# Minibinder design against 2-amino-4-hydroxy-6-hydroxymethyldihydropteridine pyrophosphokinase

The target is 2-amino-4-hydroxy-6-hydroxymethyldihydropteridine pyrophosphokinase from Lentisphaerota.

Target sequence: MTHTPNRVALGLGANLGDPPATFMRAVELLAAGGFEKAVLSPLYQTVPVECEPGAPPFCNAALTGDWPGGIAALLDLCQAIERQLGRPAAHLSRESRPIDIDILLAGERVVSSPRLRLPHPRLRRRLFVLIPLRDIAPDWPVPPGRQTVAALCERLLRRTPAPGAVIQPWPATRPPQDAASPPMA

Starting binder: MKQLKLYFEYYLEYMREEIEEFSKLINKAIKAGNEKEVKRLMELSKQDIEEISNDYLGWMIEKLKKEEQ

A model of the two together, with the target as the first chain:
Amino acid sequence: MTHTPNRVALGLGANLGDPPATFMRAVELLAAGGFEKAVLSPLYQTVPVECEPGAPPFCNAALTGDWPGGIAALLDLCQAIERQLGRPAAHLSRESRPIDIDILLAGERVVSSPRLRLPHPRLRRRLFVLIPLRDIAPDWPVPPGRQTVAALCERLLRRTPAPGAVIQPWPATRPPQDAASPPMA
Amino acid sequence: MKQLKLYFEYYLEYMREEIEEFSKLINKAIKAGNEKEVKRLMELSKQDIEEISNDYLGWMIEKLKKEEQ
């Protein structure tokens, strides 16, 4: 491809409230900030890693779209959205994540700066990133090199026994995780 | 040239991490006495490391040719 690949990939994660609704709010805020042609992947339920026992399951998704601005501006926008949507009504749980937004890929660029590394340094080792990203961008070459998201996902799956134990589709009827049981004071 | 150095440093870090991860998996299988899993992981490690190396080196050689033009 001869032109700036404006295409970017983001990883979304949340385990507080209603993650599908939170993700839709994030997409709206990204669009308001100039993010174009957003495609949100299917959502997944994943086992919380290194969280307190009893933490609710994570919801993960991938999002692709076009970002015509600079990558630093995209990072600023993502961080502003995290702050805006992470402003709970005085909730104190540190194990709960209202939303995390990670920049995974920006075209075929390789970036290493204090603020940002692209591709995301843990992308190749995270099924909760690779599986939803494969759903919407299986052929995206992940630099350095030409191996695609699908190829990386398959490689990680080959070394992962029982992947269904750690990642499953998000259930369509799951109620909001904080709707019926307020946190203990 | 700085971009090429960045690519190579990324490749070296990636390969180091892959070797370390397979070493951990293989050692765990050895401690469990699971000889089938040890063999499977050794064969998978050879395949994955070779695929990564060939992909990166081919890609970097192509980048070098474009810089000559």

Binding was never measured; every structure and outcome here is a computer prediction.

## Round 1: L6H+Q47T+W59D

The calculation disfavors these swaps, and the starting design remains the incumbent. In the binder's first helix, L6 rests against target V110, V111 and S112, which H6 does not hold. In its second helix, T47 gives up a faint touch on target R158, while D59 trades tryptophan's contact with the target's P144–R146 loop for a salt bridge to R146. Lost nonpolar contact is a plausible cost, though no swap is isolated.

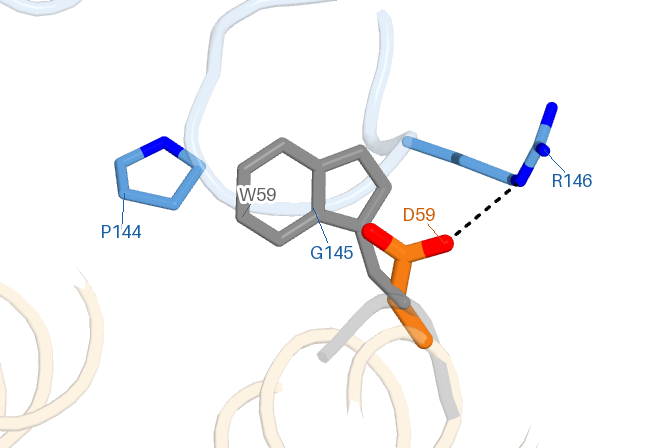
W59D beside target P144, G145 and R146, with the old side chain gray, the new one orange and target residues blue. Here and below, any dashes link polar atoms that lie close in one sampled model; the text follows the consensus of the predictions, so the two can differ.

## Round 2: Y10F+E21D+E43K

Predicted affinity is higher, and this design becomes the incumbent. Y10, in the first helix, touches target P119 and P144 and hydrogen-bonds to R124. F10 gives up that bond and nestles among V110, S112, R117, L118 and P144, suggesting that a ring without a hydroxyl suits this largely nonpolar patch. Binder D21 also forms a salt bridge to target R159, which E21 only grazes, so the credit cannot be assigned. Position 43 makes no lasting target contact either way.

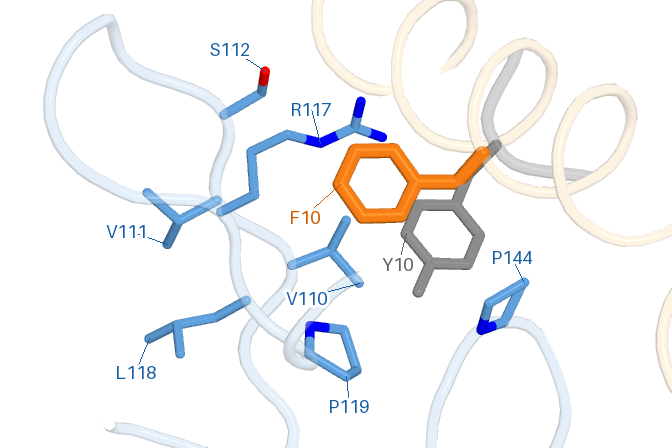
Y10F among target V110, V111, S112, R117, L118, P119 and P144.

## Round 3: Y7K+E18A+R40L

The result is a large predicted loss. Binder K7 keeps the contact with target V110 and adds P144, but A18 cannot form E18's salt bridge to target R159, and L40 lacks R40's hydrogen bond to the R158 backbone. Binder L25 and L44 also leave R159. Together, these changes may loosen the hold on that target helix.

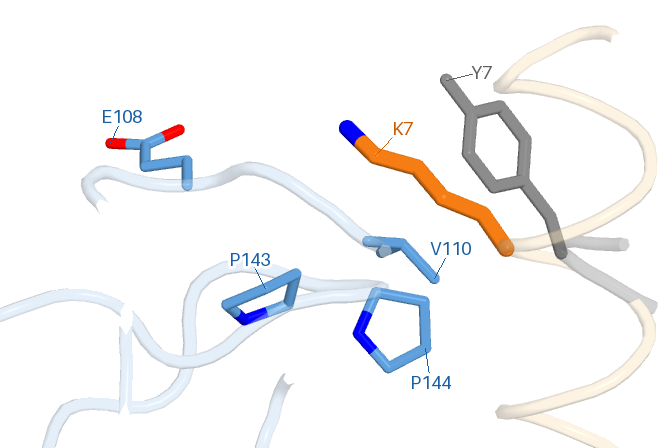
Y7K with target E108, V110, P143 and P144.

## Round 4: E17N

This single swap is expected to enhance affinity and joins the incumbent. In the first helix, E17 lies against target R125; N17 keeps that contact and adds a hydrogen bond. Binder E20 gains a salt bridge to R125, while D21 loses its bridge to target R159. The shorter, neutral amide may let the neighboring acid approach the arginine.

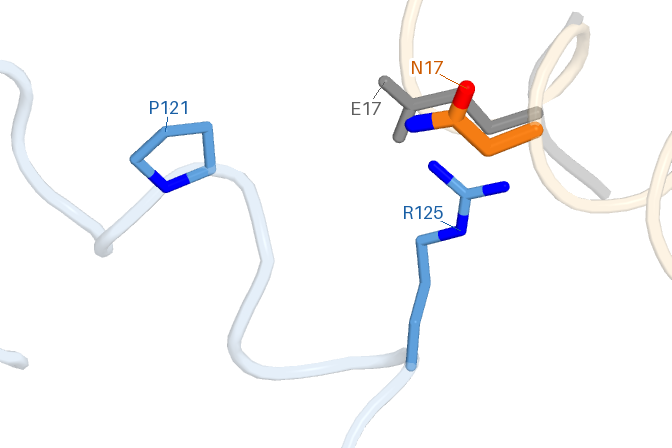
E17N near target P121 and R125.

## Round 5: Y14D

The design ranks lower, so Y14 stays. This first-helix tyrosine leans on target R124 and hydrogen-bonds to both R124 and R155. D14 offers only a salt bridge to R124, although binder Y56 now reaches that arginine too. Charge pairing apparently does not make up for the ring's bulk and reach.

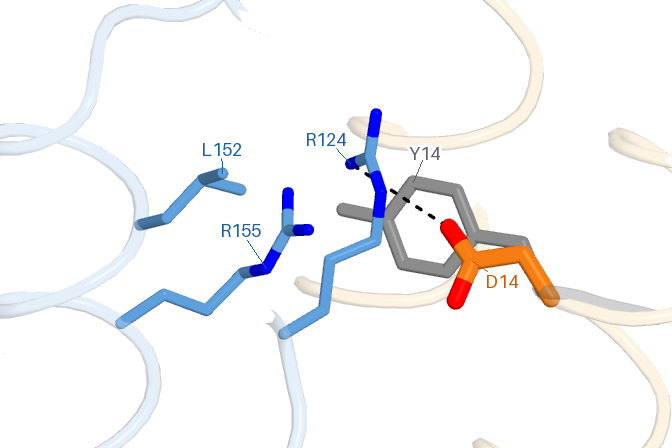
Y14D with target R124, L152 and R155.

## Round 6: S45L

Predicted affinity is lower, and the swap is dropped. Neither side chain at this second-helix position has a lasting target contact. Elsewhere, binder D55 and W59 lose some contact with the target's P143–Q147 loop, and Q3 loses its hydrogen bond to the target V110 backbone. Any effect seems to be indirect.

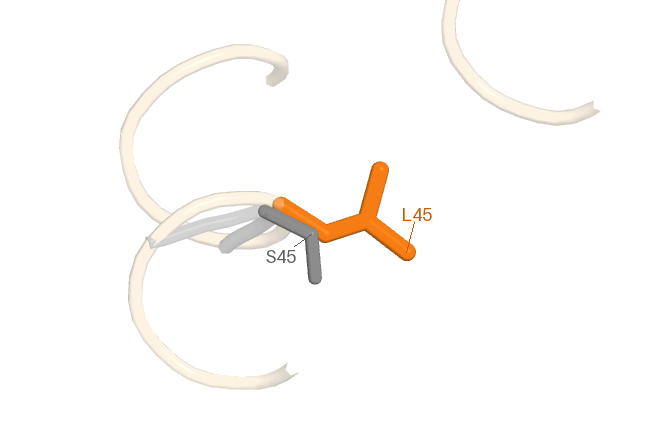
S45L, with no target residue close enough to draw.

## Round 7: L4F+Y11F+Y14D

This combination is expected to reduce affinity. Binder position 4 stays clear of the target, and F11 loses a marginal contact with target P144. D14 touches and pairs with target R124 but lacks the tyrosine's bond to R155, and binder E51 loses its salt bridge to R155. Since Y14D is disfavored alone, it could account for the result.

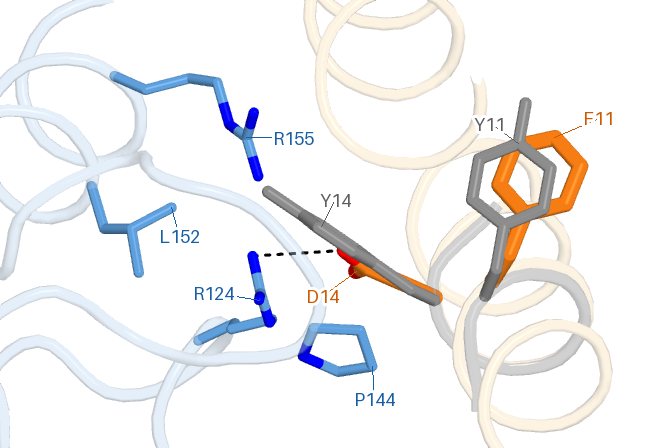
Y14D and Y11F with target R124, P144, L152 and R155.

## Round 8: Y56F

The ranking is essentially unchanged, and the incumbent keeps Y56. Either ring, projecting from the second helix, sits against target P144, so the hydroxyl appears dispensable. Binder W59 loses its contact with target P143 at no evident cost.

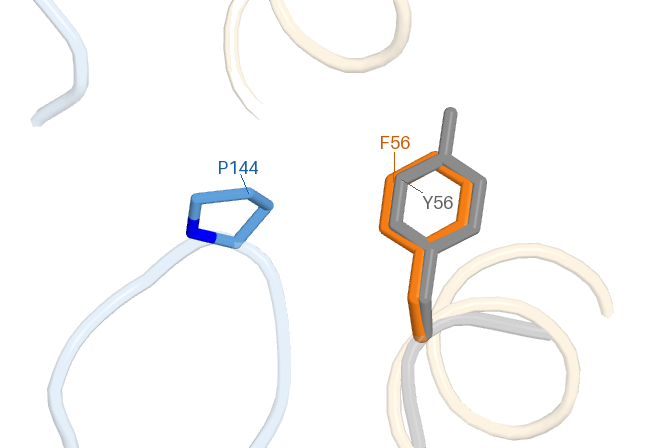
Y56F next to target P144.

## Round 9: E62Q

Predicted affinity holds level, and E62 is retained. Late in the second helix, glutamate and glutamine alike only brush target R146. The salt bridge seen here in the starting design is already absent from the incumbent, which may explain why the charge matters little.

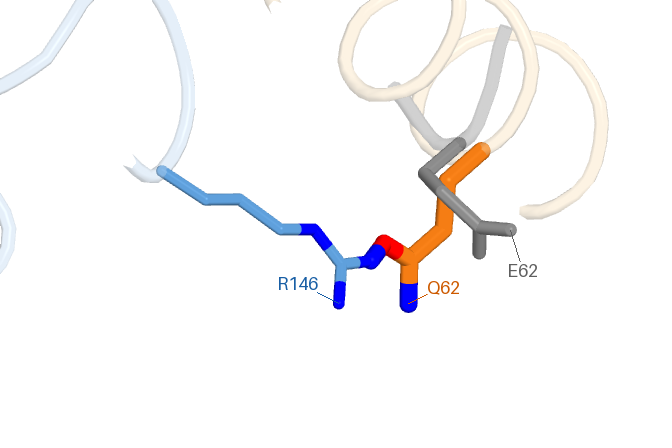
E62Q near target R146.

## Round 10: V38A

The calculation shows no real preference, so V38 remains. Neither valine nor alanine engages the target from this second-helix position, consistent with a neutral result.

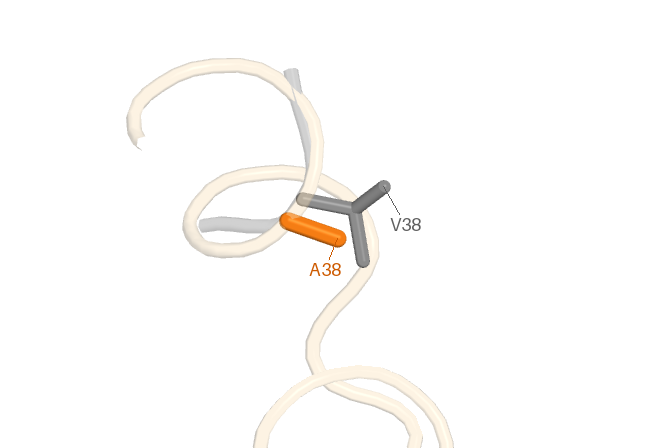
V38A, with no target residue within drawing range.

## Round 11: Y14D+M42L+L44V

The design ranks far lower. Binder D14 now forms salt bridges to both target R124 and R155, yet this does not rescue it. Position 42 stays off the interface, and V44 still touches target R158 and R159, although binder D48 loses its bridge to R159. The drop exceeds that of Y14D alone, suggesting an added cost from M42L, L44V or both.

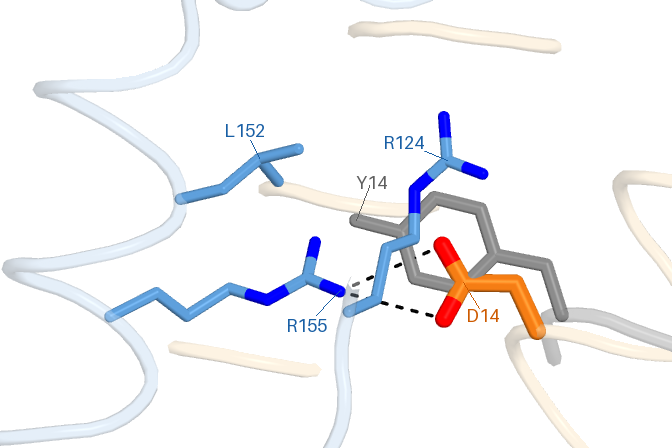
Y14D alongside target R124, L152 and R155.

## Round 12: L44V

On its own, this swap is strongly disfavored by the calculation. L44, in the second helix, lies against target R158 and R159, while V44 reaches only R158. Distant contacts from binder Q3, L6 and F10 also slip. Because V44 touches both arginines in round 11, losing R159 is unlikely to be the whole explanation. Valine is shorter, branches next to the backbone and suits helices less well, which may alter how the binder sits.

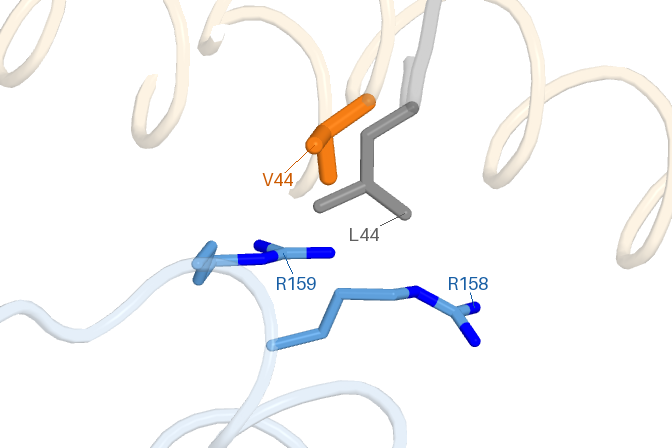
L44V with target R158 and R159.

## Round 13: F10M+Y14D+F22Y

These swaps give a predicted loss. Binder M10 retains target V110 and P144 but leaves S112, R117, L118 and P119. D14 again pairs only with target R124, and Y22 keeps the contact F22 makes with target R159. Methionine seems to cover the patch less fully than phenylalanine, but Y14D obscures any separate cost.

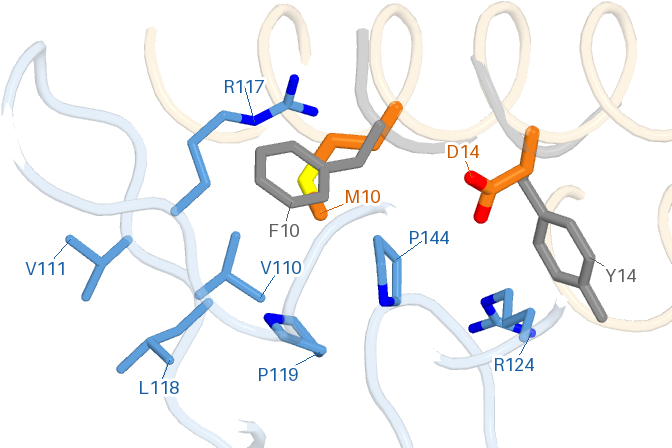
F10M and Y14D with target V110, V111, R117, L118, P119, R124 and P144.

## Round 14: L6Y+N17R+D55Y

Predicted affinity is much lower. Binder Y6, like H6 earlier, fails to hold the target's V110–S112 stretch. R17 replaces a hydrogen bond with a positive charge beside target R125, probably a repulsive pairing. In the second helix, Y55 touches only target Q147, giving up D55's hydrogen bonds to the R146 and Q147 backbone. Each swap could contribute.

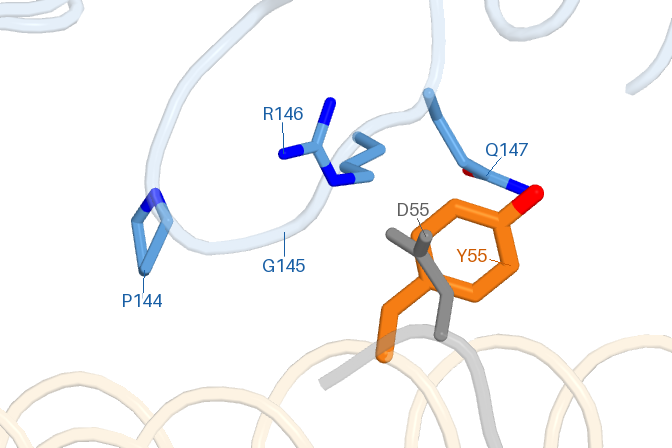
D55Y beside target P144, G145, R146 and Q147.

## Round 15: F10Y+E20D+L44I

The design ranks below the incumbent. Binder Y10 hydrogen-bonds to the target P119 backbone but loses S112 and R117. The shorter D20 no longer forms a salt bridge to target R125. I44 only skims target R158 and misses R159; like valine, it branches next to the backbone, which may suit this site poorly. The individual costs remain unresolved.

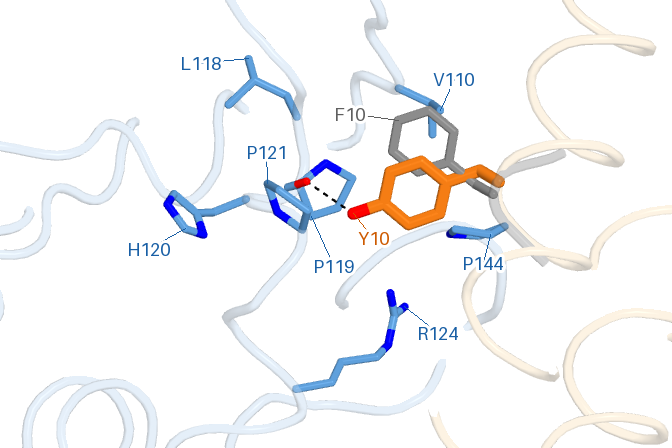
F10Y among target V110, L118, P119, H120, P121, R124 and P144.

## Round 16: S53T

There is no appreciable predicted change, and the incumbent stands. Neither serine nor threonine makes lasting target contact at this second-helix position, and the added methyl group appears to be tolerated.

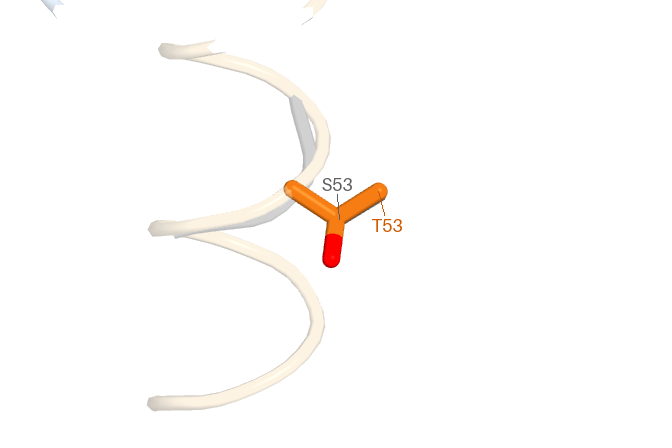
S53T, with no target residue near enough to show.

## The resulting design

The best design is the incumbent from round 4, carrying Y10F+E17N+E21D+E43K. It ranks far higher than the start, and its interface is predicted with confidence.

Final binder: MKQLKLYFEFYLEYMRNEIEDFSKLINKAIKAGNEKEVKRLMKLSKQDIEEISNDYLGWMIEKLKKEEQ

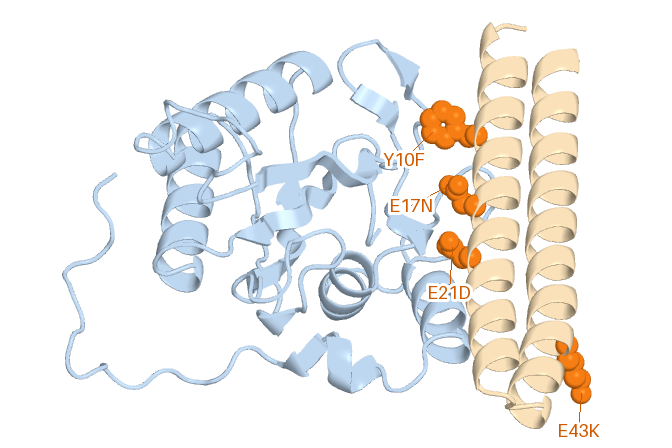
The whole final complex, with the target pale blue, the binder pale orange and side chains that differ from the start as orange spheres.

## What the predictions favor

The clearest evidence comes from single swaps. The calculation favors tyrosine over aspartate at binder position 14, between target R124 and R155; leucine over valine at 44, against R158 and R159; and asparagine over glutamate at 17, beside R125.

Combined swaps give more tentative support to nonpolar side chains elsewhere: binder L6 on target V110–S112, F10 between V110, L118, P119 and P144, and W59 along the P143–R146 loop. Binder D55 hydrogen-bonds to backbone at that loop's end, and R40 to the backbone of R158.

Acids complement the target's arginines in the final model. Binder E13 pairs with R117, E20 and D21 with R125, E18 with R159, E51 with R155, and D48 with R155, R158 and R159.

The predictions argue against trading the large aromatics at binder positions 14 and 59 for aspartate, placing valine or isoleucine at 44, putting a positive charge at 17, or using polar rings at 6, although only Y14D and L44V are isolated. Modest swaps at 38, 53, 56 and 62 look neutral, but S45L shows that even a position off the interface can lower predicted affinity.